# Nanobody replacements against a Bythopirellula polymerisocia ubiquitin-conjugating enzyme

The target was a ubiquitin-conjugating enzyme from Bythopirellula polymerisocia.

Target sequence: MSTLEHDLRNLSCAGFSLWVDERRRFVIVEHVQLPLGYDRHWIPVLIELPRSYPMVPPGVGGNRVYIPKGMRFLGSLLQDVHPACTPNFITPGWRDWAWLCYEKIDWNPLRDDLITFIELIRANLTNPTTF

Starting nanobody, numbered sequentially along the chain: DVQLVESGGGLVQPGGSLRLSCAASGRTFSNYAMGWFRQAPGKEREFVVAINGGGSTMDAVSLEGRFTISRDNAKNTVYLQINSLRPEDTAVYYCASGRPGLPGVIFIAGEDLYWGQGTLVTVSS

Folding the sequences together gives this model.
Amino acid sequence: MSTLEHDLRNLSCAGFSLWVDERRRFVIVEHVQLPLGYDRHWIPVLIELPRSYPMVPPGVGGNRVYIPKGMRFLGSLLQDVHPACTPNFITPGWRDWAWLCYEKIDWNPLRDDLITFIELIRANLTNPTTF
Amino acid sequence: DVQLVESGGGLVQPGGSLRLSCAASGRTFSNYAMGWFRQAPGKEREFVVAINGGGSTMDAVSLEGRFTISRDNAKNTVYLQINSLRPEDTAVYYCASGRPGLPGVIFIAGEDLYWGQGTLVTVSS
Repeated sequence: MSTLEHDLRNLSCAGFSLWVDERRRFVIVEHVQLPLGYDRHWIPVLIELPRSYPMVPPGVGGNRVYIPKGMRFLGSLLQDVHPACTPNFITPGWRDWAWLCYEKIDWNPLRDDLITFIELIRANLTNPTTF
Repeated sequence: DVQLVESGGGLVQPGGSLRLSCAASGRTFSNYAMGWFRQAPGKEREFVVAINGGGSTMDAVSLEGRFTISRDNAKNTVYLQINSLRPEDTAVYYCASGRPGLPGVIFIAGEDLYWGQGTLVTVSS
């Protein structure tokens, strides 16, 4: 089972730049590579952490994942993203964020961590719903 | 360990500008995340702005972009440029660096940061 500090060390060793707010319980992972088809190659991803992480995965139960607003896949805007509701604590890109959460995630706290969660986000972006 | 010394504080009028410096010693900090925090009388210390090892920056949105961080790796020094000063900016300003074991990680809020002694900025109307 991975702790948050262990996950942060693994992400840093993998070359990600990280911003962490332990009080508000979120991590920003910079330069997440997008699948082919998007209007950009890299995005920052903001991940809200559940109180019982890693026993409960991020992205469910009101814990949000934030991606840049206005992303296009094959020229079309993404569906099923929501405008950010909590502006005003992160200036670069915060007002241009959209958020999403998942109803269910196949999560194993003994196997999964923030790196595998980033891969889940990338997988979900491979075939998005668009307008 | 990194030793951090802030300077450049003082008395300024509203609408003015001020540049604070944070001299780091004890190692080269080019791959360390560095940040500025402040503490007004009777309030908790709050995040102002930070820069990671790769040069990306983040600031508190409530400060409306008036605070800019920069670094000079040759001088092992980090700067805070404060523009359009307001009386509510009166505070002790602290420089901070990343944790041991996580030098490139910026903690916007958290414990166990390396802190300087602080430099007082007073904005008097």

All structures and binding outcomes here were computed rather than measured.

## V105K

Scoring of V105K placed its predicted binding far below the starting design's. V105, in the binder's CDR3, had rested against target L18 and V20, whereas the lysine variant found no reliable pose. A charged group was probably costly on that hydrophobic patch, and valine stayed.

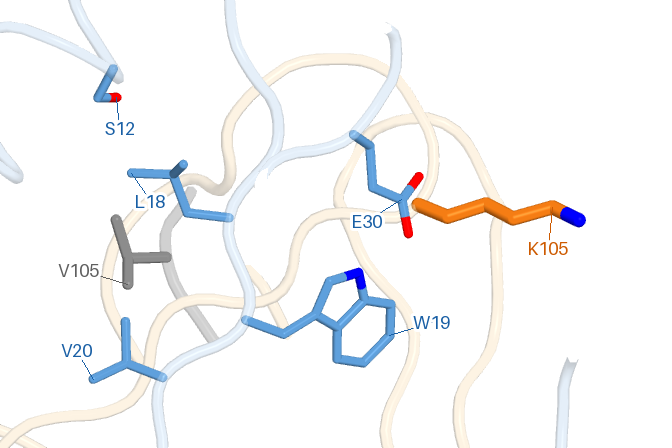
V105K laid onto the earlier pose, with the old side chain gray, the new one orange and target residues, including L18 and V20, blue. Dashes in these pictures mark polar contacts in a single prediction; the description keeps to bonds found in a majority of the models.

## I108L and E111K

According to the prediction, the I108L and E111K variant bound better than the starting design. In CDR3, L108 kept isoleucine's backbone hydrogen bond to target V20 and its packing against V20, D21 and F26, and also reached W19. Binder residue 111 only grazed target E22 either way, while binder R99 lost its salt bridge to E22. A better leucine fit or less repulsion near E22 could explain the gain. Both replacements were carried forward.

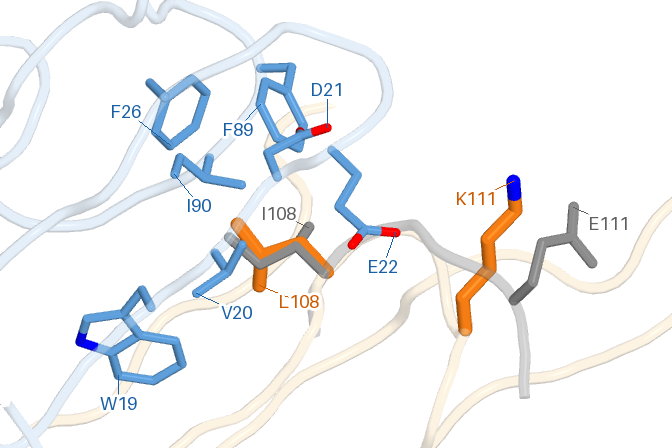
I108L and E111K with target W19, V20, D21, E22 and F26.

## A109G

I'd call A109G a predicted loser against the best design so far. The CDR3 alanine had packed against target R23; glycine merely brushed E22, and binder L108 lost contact with target D21. Removing the methyl group may have both reduced packing and loosened the loop, so alanine remained.

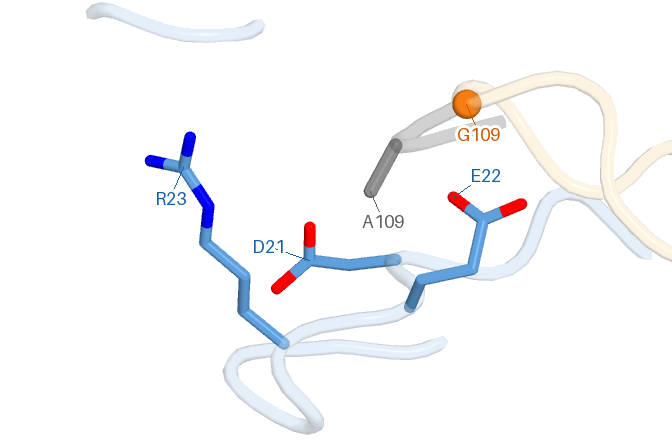
A109G with target D21, E22 and R23.

## G104L

With G104L, the binder was predicted to hold the target far less firmly. This CDR3 glycine had hardly touched target L18, yet the leucine variant could not be placed with confidence. The loop may have needed glycine's small size or unusual backbone angles. G104 was retained.

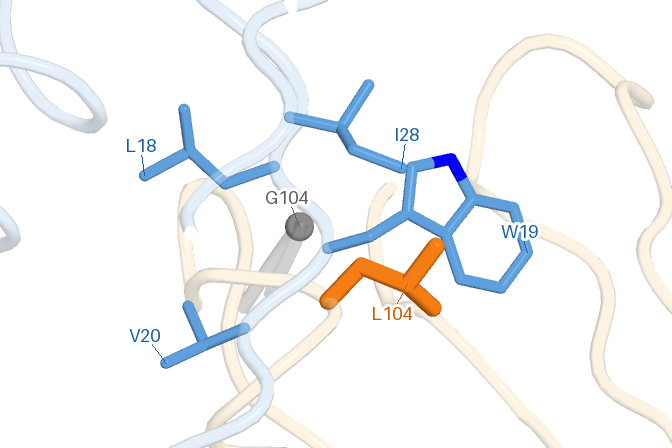
G104L laid onto the earlier pose, with target L18, W19, V20 and I28.

## I106V

I106V: a better predicted binder than the best design so far. The shorter CDR3 side chain still lay against target W19, and its backbone now hydrogen-bonded to L18 as well as V20. Binder R99 regained its salt bridge to target E22, although binder V61 lost contact with target T91. Valine kept the branching that suits an extended strand, and its smaller bulk may have let the backbones pair more closely. It was carried forward.

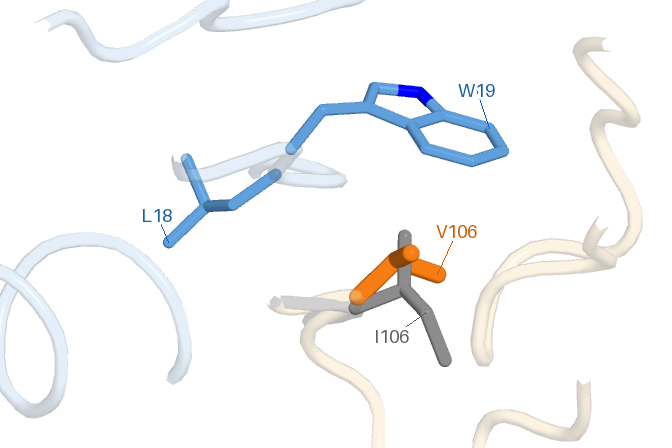
I106V with target L18 and W19.

## A50G and T57S

Scoring placed A50G with T57S below the best design so far in predicted binding. In CDR2, A50 had packed against target W19, which glycine scarcely reached; residue 57 stayed marginal to that ring as either threonine or serine. The lost alanine contact was the likelier cause, though neither replacement was tested alone. Both were dropped.

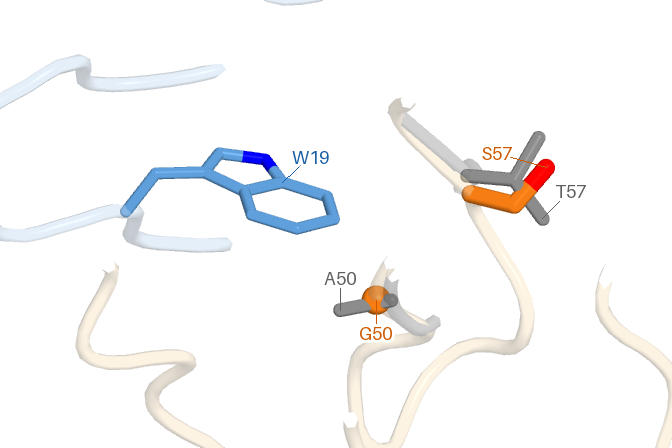
A50G and T57S with target W19.

## A50V and L108V

According to the prediction, the A50V and L108V variant bound far worse than the best design so far. Binder A50 had contacted target W19, and binder L108 had covered target V20, D21 and F26. No dependable pose emerged, so crowding at position 50 and insufficient reach at 108 remained only possibilities. Neither was kept.

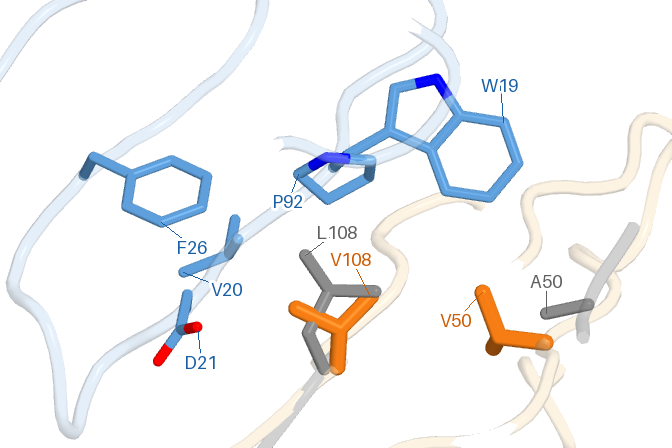
A50V and L108V with target W19, V20, D21 and F26.

## S56A and D59L

I'd call S56A with D59L a heavy loser in predicted binding. In CDR2, alanine still touched target E30 but lacked serine's hydrogen bond to it. Binder D59's backbone bond to target G93 gave way to a glancing leucine contact with T91. The pose shifted, separating binder M58 from target I28 and W94 and breaking binder R99's salt bridge. Either lost hydrogen bond could have helped position CDR2, and the pair was discarded.

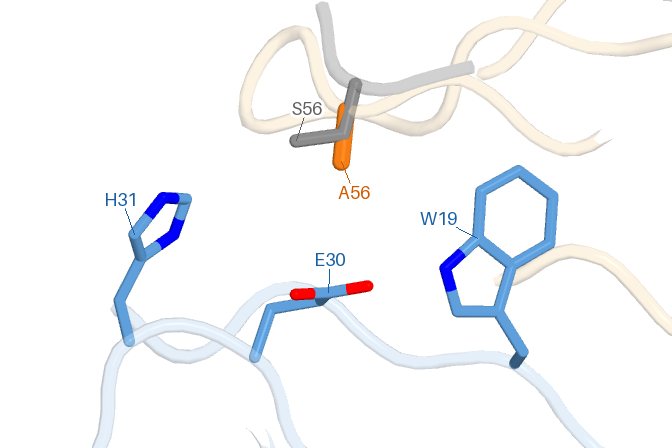
S56A with target W19, E30 and H31.

## L108M and A109M

With L108M and A109M, the modeled binder held the target less firmly than the best design so far. In CDR3, M108 reproduced leucine's contacts, and M109 packed against target E22 and R23, which alanine had only skimmed in that design. Binder V105, however, lost contact with target V20. Ordering two flexible side chains may have cost more than the added packing returned. Neither was adopted.

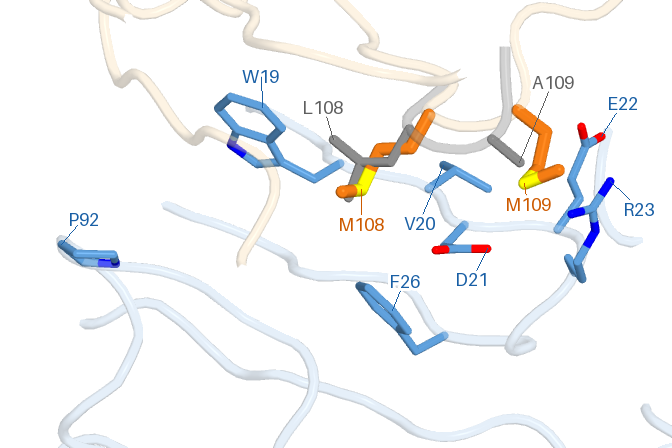
L108M and A109M with target V20, D21, E22, R23 and F26.

## I51D and D59A

I51D with D59A: a far worse predicted binder. In CDR2, I51 had grazed target W19 and D59 had made a backbone bond to target G93; neither replacement kept a steady contact. The pose moved, and binder A50, M58 and V105 lost their packing against target W19, I28 and V20, respectively. Aspartate may have disturbed the nanobody's own hydrophobic packing, but its effect could not be separated from D59A. Both were rejected.

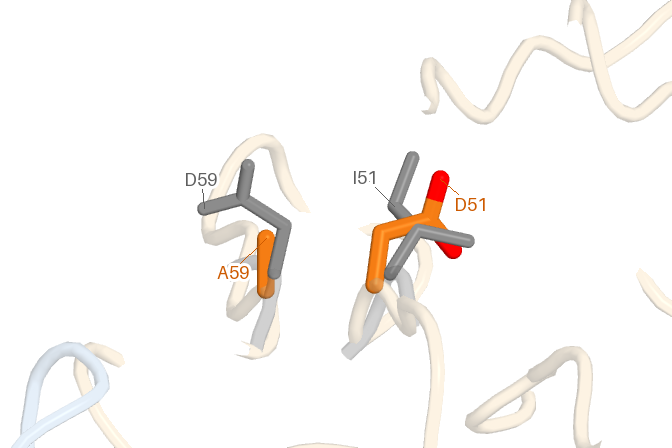
I51D and D59A, with the old binder laid onto the new pose and no target residue close enough to draw.

## N52E

Scoring of N52E put its expected binding far below the best design so far. The CDR2 asparagine had lain against target W19, and the glutamate variant had no trustworthy pose. A longer, charged side chain probably fitted poorly beside the ring, with target E30 possibly adding repulsion. N52 stayed.

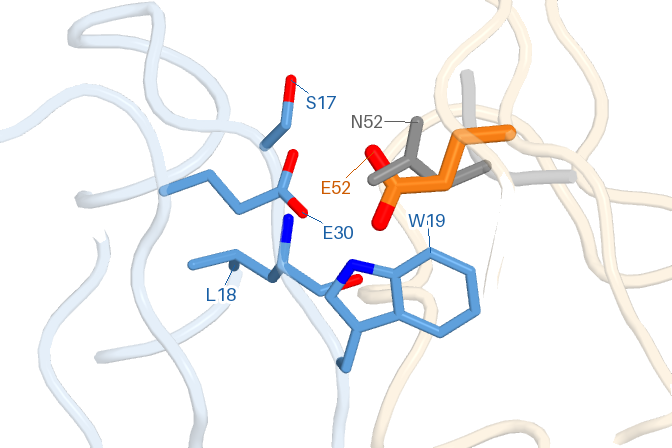
N52E laid onto the earlier pose, with target S17, W19 and E30.

## S56Y

According to the prediction, the S56Y variant bound worse than the best design so far. The CDR2 tyrosine packed against target S17, E30 and H31 and hydrogen-bonded to H31, while binder V61 gained contact with target T91. These additions apparently did not compensate for losing serine's hydrogen bond to target E30 or for accommodating a large ring. Serine was retained.

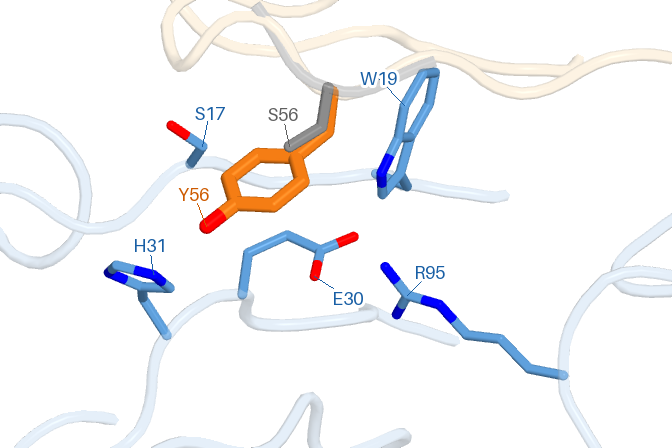
S56Y with target S17, W19, E30 and H31.

## V106I and F107H

I'd call V106I with F107H a predicted loser by a wide margin. In CDR3, isoleucine gave up the backbone bond to target L18, and histidine kept phenylalanine's contacts with target V20 and E22 but lost L8. Binder M58 also lost packing, and binder K111 replaced R99 in the salt bridge to target E22. New contacts to target S17 and R23 did not rescue the variant. Undoing I106V probably contributed, as might the smaller, more polar ring. Neither replacement was kept.

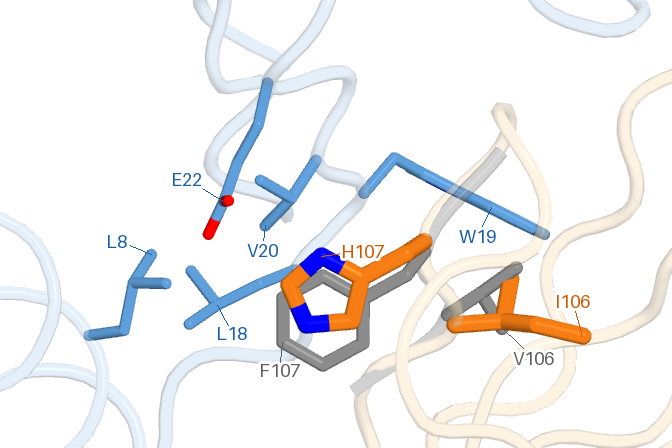
V106I and F107H with target L8, L18, W19, V20 and E22.

## G98E

With G98E, the binder was predicted to hold the target about as firmly as the best design so far. Neither residue at this CDR3 position made steady target contact. Elsewhere, gains included backbone hydrogen bonds from binder P103 and G104 to target S12 and L18, while binder M58, R99 and V105 lost contacts. These changes may have offset one another, and glycine stayed.

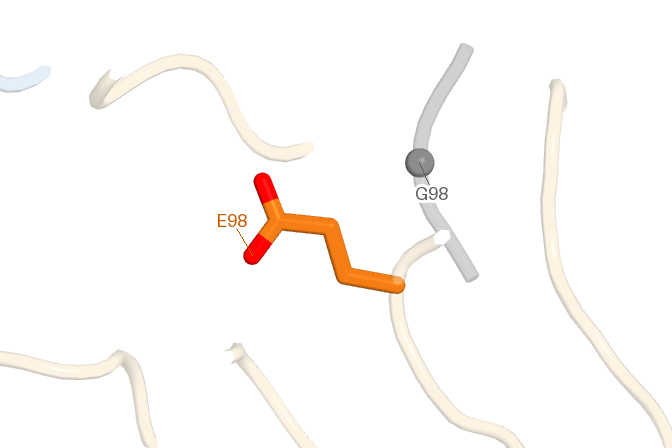
G98E, with no target residue close enough to draw.

## N52L and K111M

N52L with K111M: a far worse binder in the prediction, and not carried forward. Binder N52 had packed against target W19, while binder K111 had only skirted target E22; the variant had no convincing pose. Together with N52E, this suggested that position 52 needed asparagine's compact, polar shape, although K111M could also have contributed.

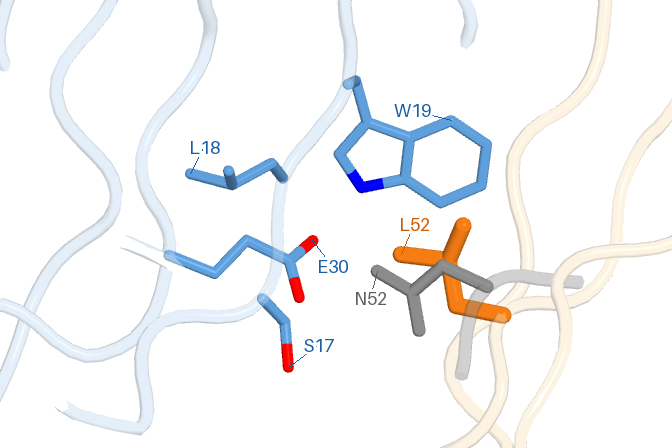
N52L laid onto the earlier pose, with target S17, W19 and E30.

## L108I and A109G

Scoring of L108I with A109G placed predicted binding far below the best design so far. In CDR3, isoleucine kept the backbone bond to target V20 but traded contact with D21 for P92, and glycine only brushed target E22. Binder M58 lost target I28, and binder R99 lost its salt bridge. A109G alone had done less harm in an earlier design, hinting that leucine mattered at 108. Both replacements were dropped.

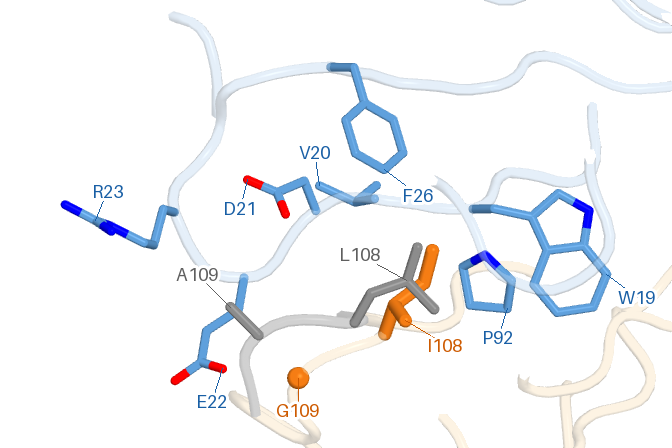
L108I and A109G with target V20, D21, E22, F26 and P92.

## G54N

According to the prediction, the G54N variant bound worse than the best design so far, and it was not kept. The CDR2 asparagine hydrogen-bonded to target S17, which glycine had hardly reached. The contacts did not explain the loss; the turn may have favored glycine's backbone freedom.

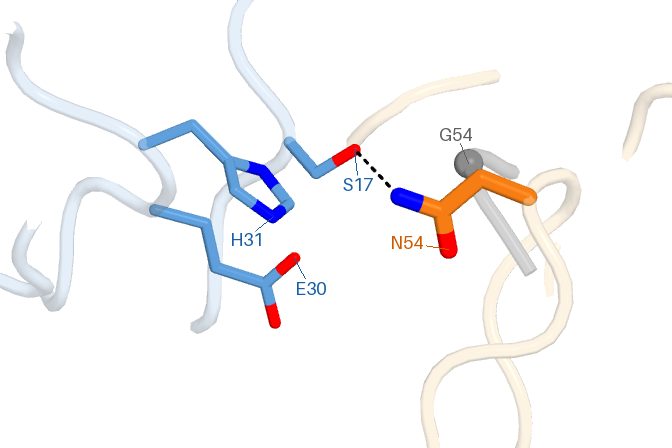
G54N with target S17, E30 and H31.

## The design with I106V, I108L and E111K

The best design overall carried I106V, I108L and E111K. Its predicted binding was far better than the starting design's, and its interface was modeled with moderate confidence.

Final sequence: DVQLVESGGGLVQPGGSLRLSCAASGRTFSNYAMGWFRQAPGKEREFVVAINGGGSTMDAVSLEGRFTISRDNAKNTVYLQINSLRPEDTAVYYCASGRPGLPGVVFLAGKDLYWGQGTLVTVSS

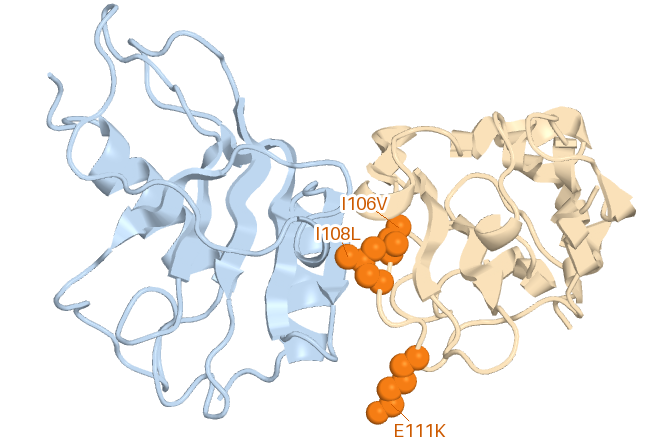
The whole final complex, with the target pale blue, the binder pale orange and side chains that differ from the start as orange spheres.

## What the predictions favored

The predictions favored a CDR3 that paired its backbone with target L18 and V20 through binder positions 106 and 108, surrounded by closely fitting hydrophobic side chains. Binder V105 covered target L18 and V20, binder V106 met target W19, binder F107 reached target L8, and binder L108 lay against target F26. Valine was preferred to isoleucine at 106; the case for leucine at 108 rested on paired replacements.

In CDR2, they favored compact A50 and N52 against target W19, a small hydrogen-bond donor at 56 for target E30, and D59's backbone bond to target G93. Binder M58, V61 and L102 added packing, and binder E44 and R99 formed salt bridges with target R23 and E22, though none of these binder positions was varied.

The predictions argued against charge at binder positions 52 and 105, replacing the glycines at 54 and 104, bulk at 56, and glycine at 109. Extra contacts alone did not ensure better predicted binding; the gains came from variants with small adjustments to hydrophobic shape along the paired strand.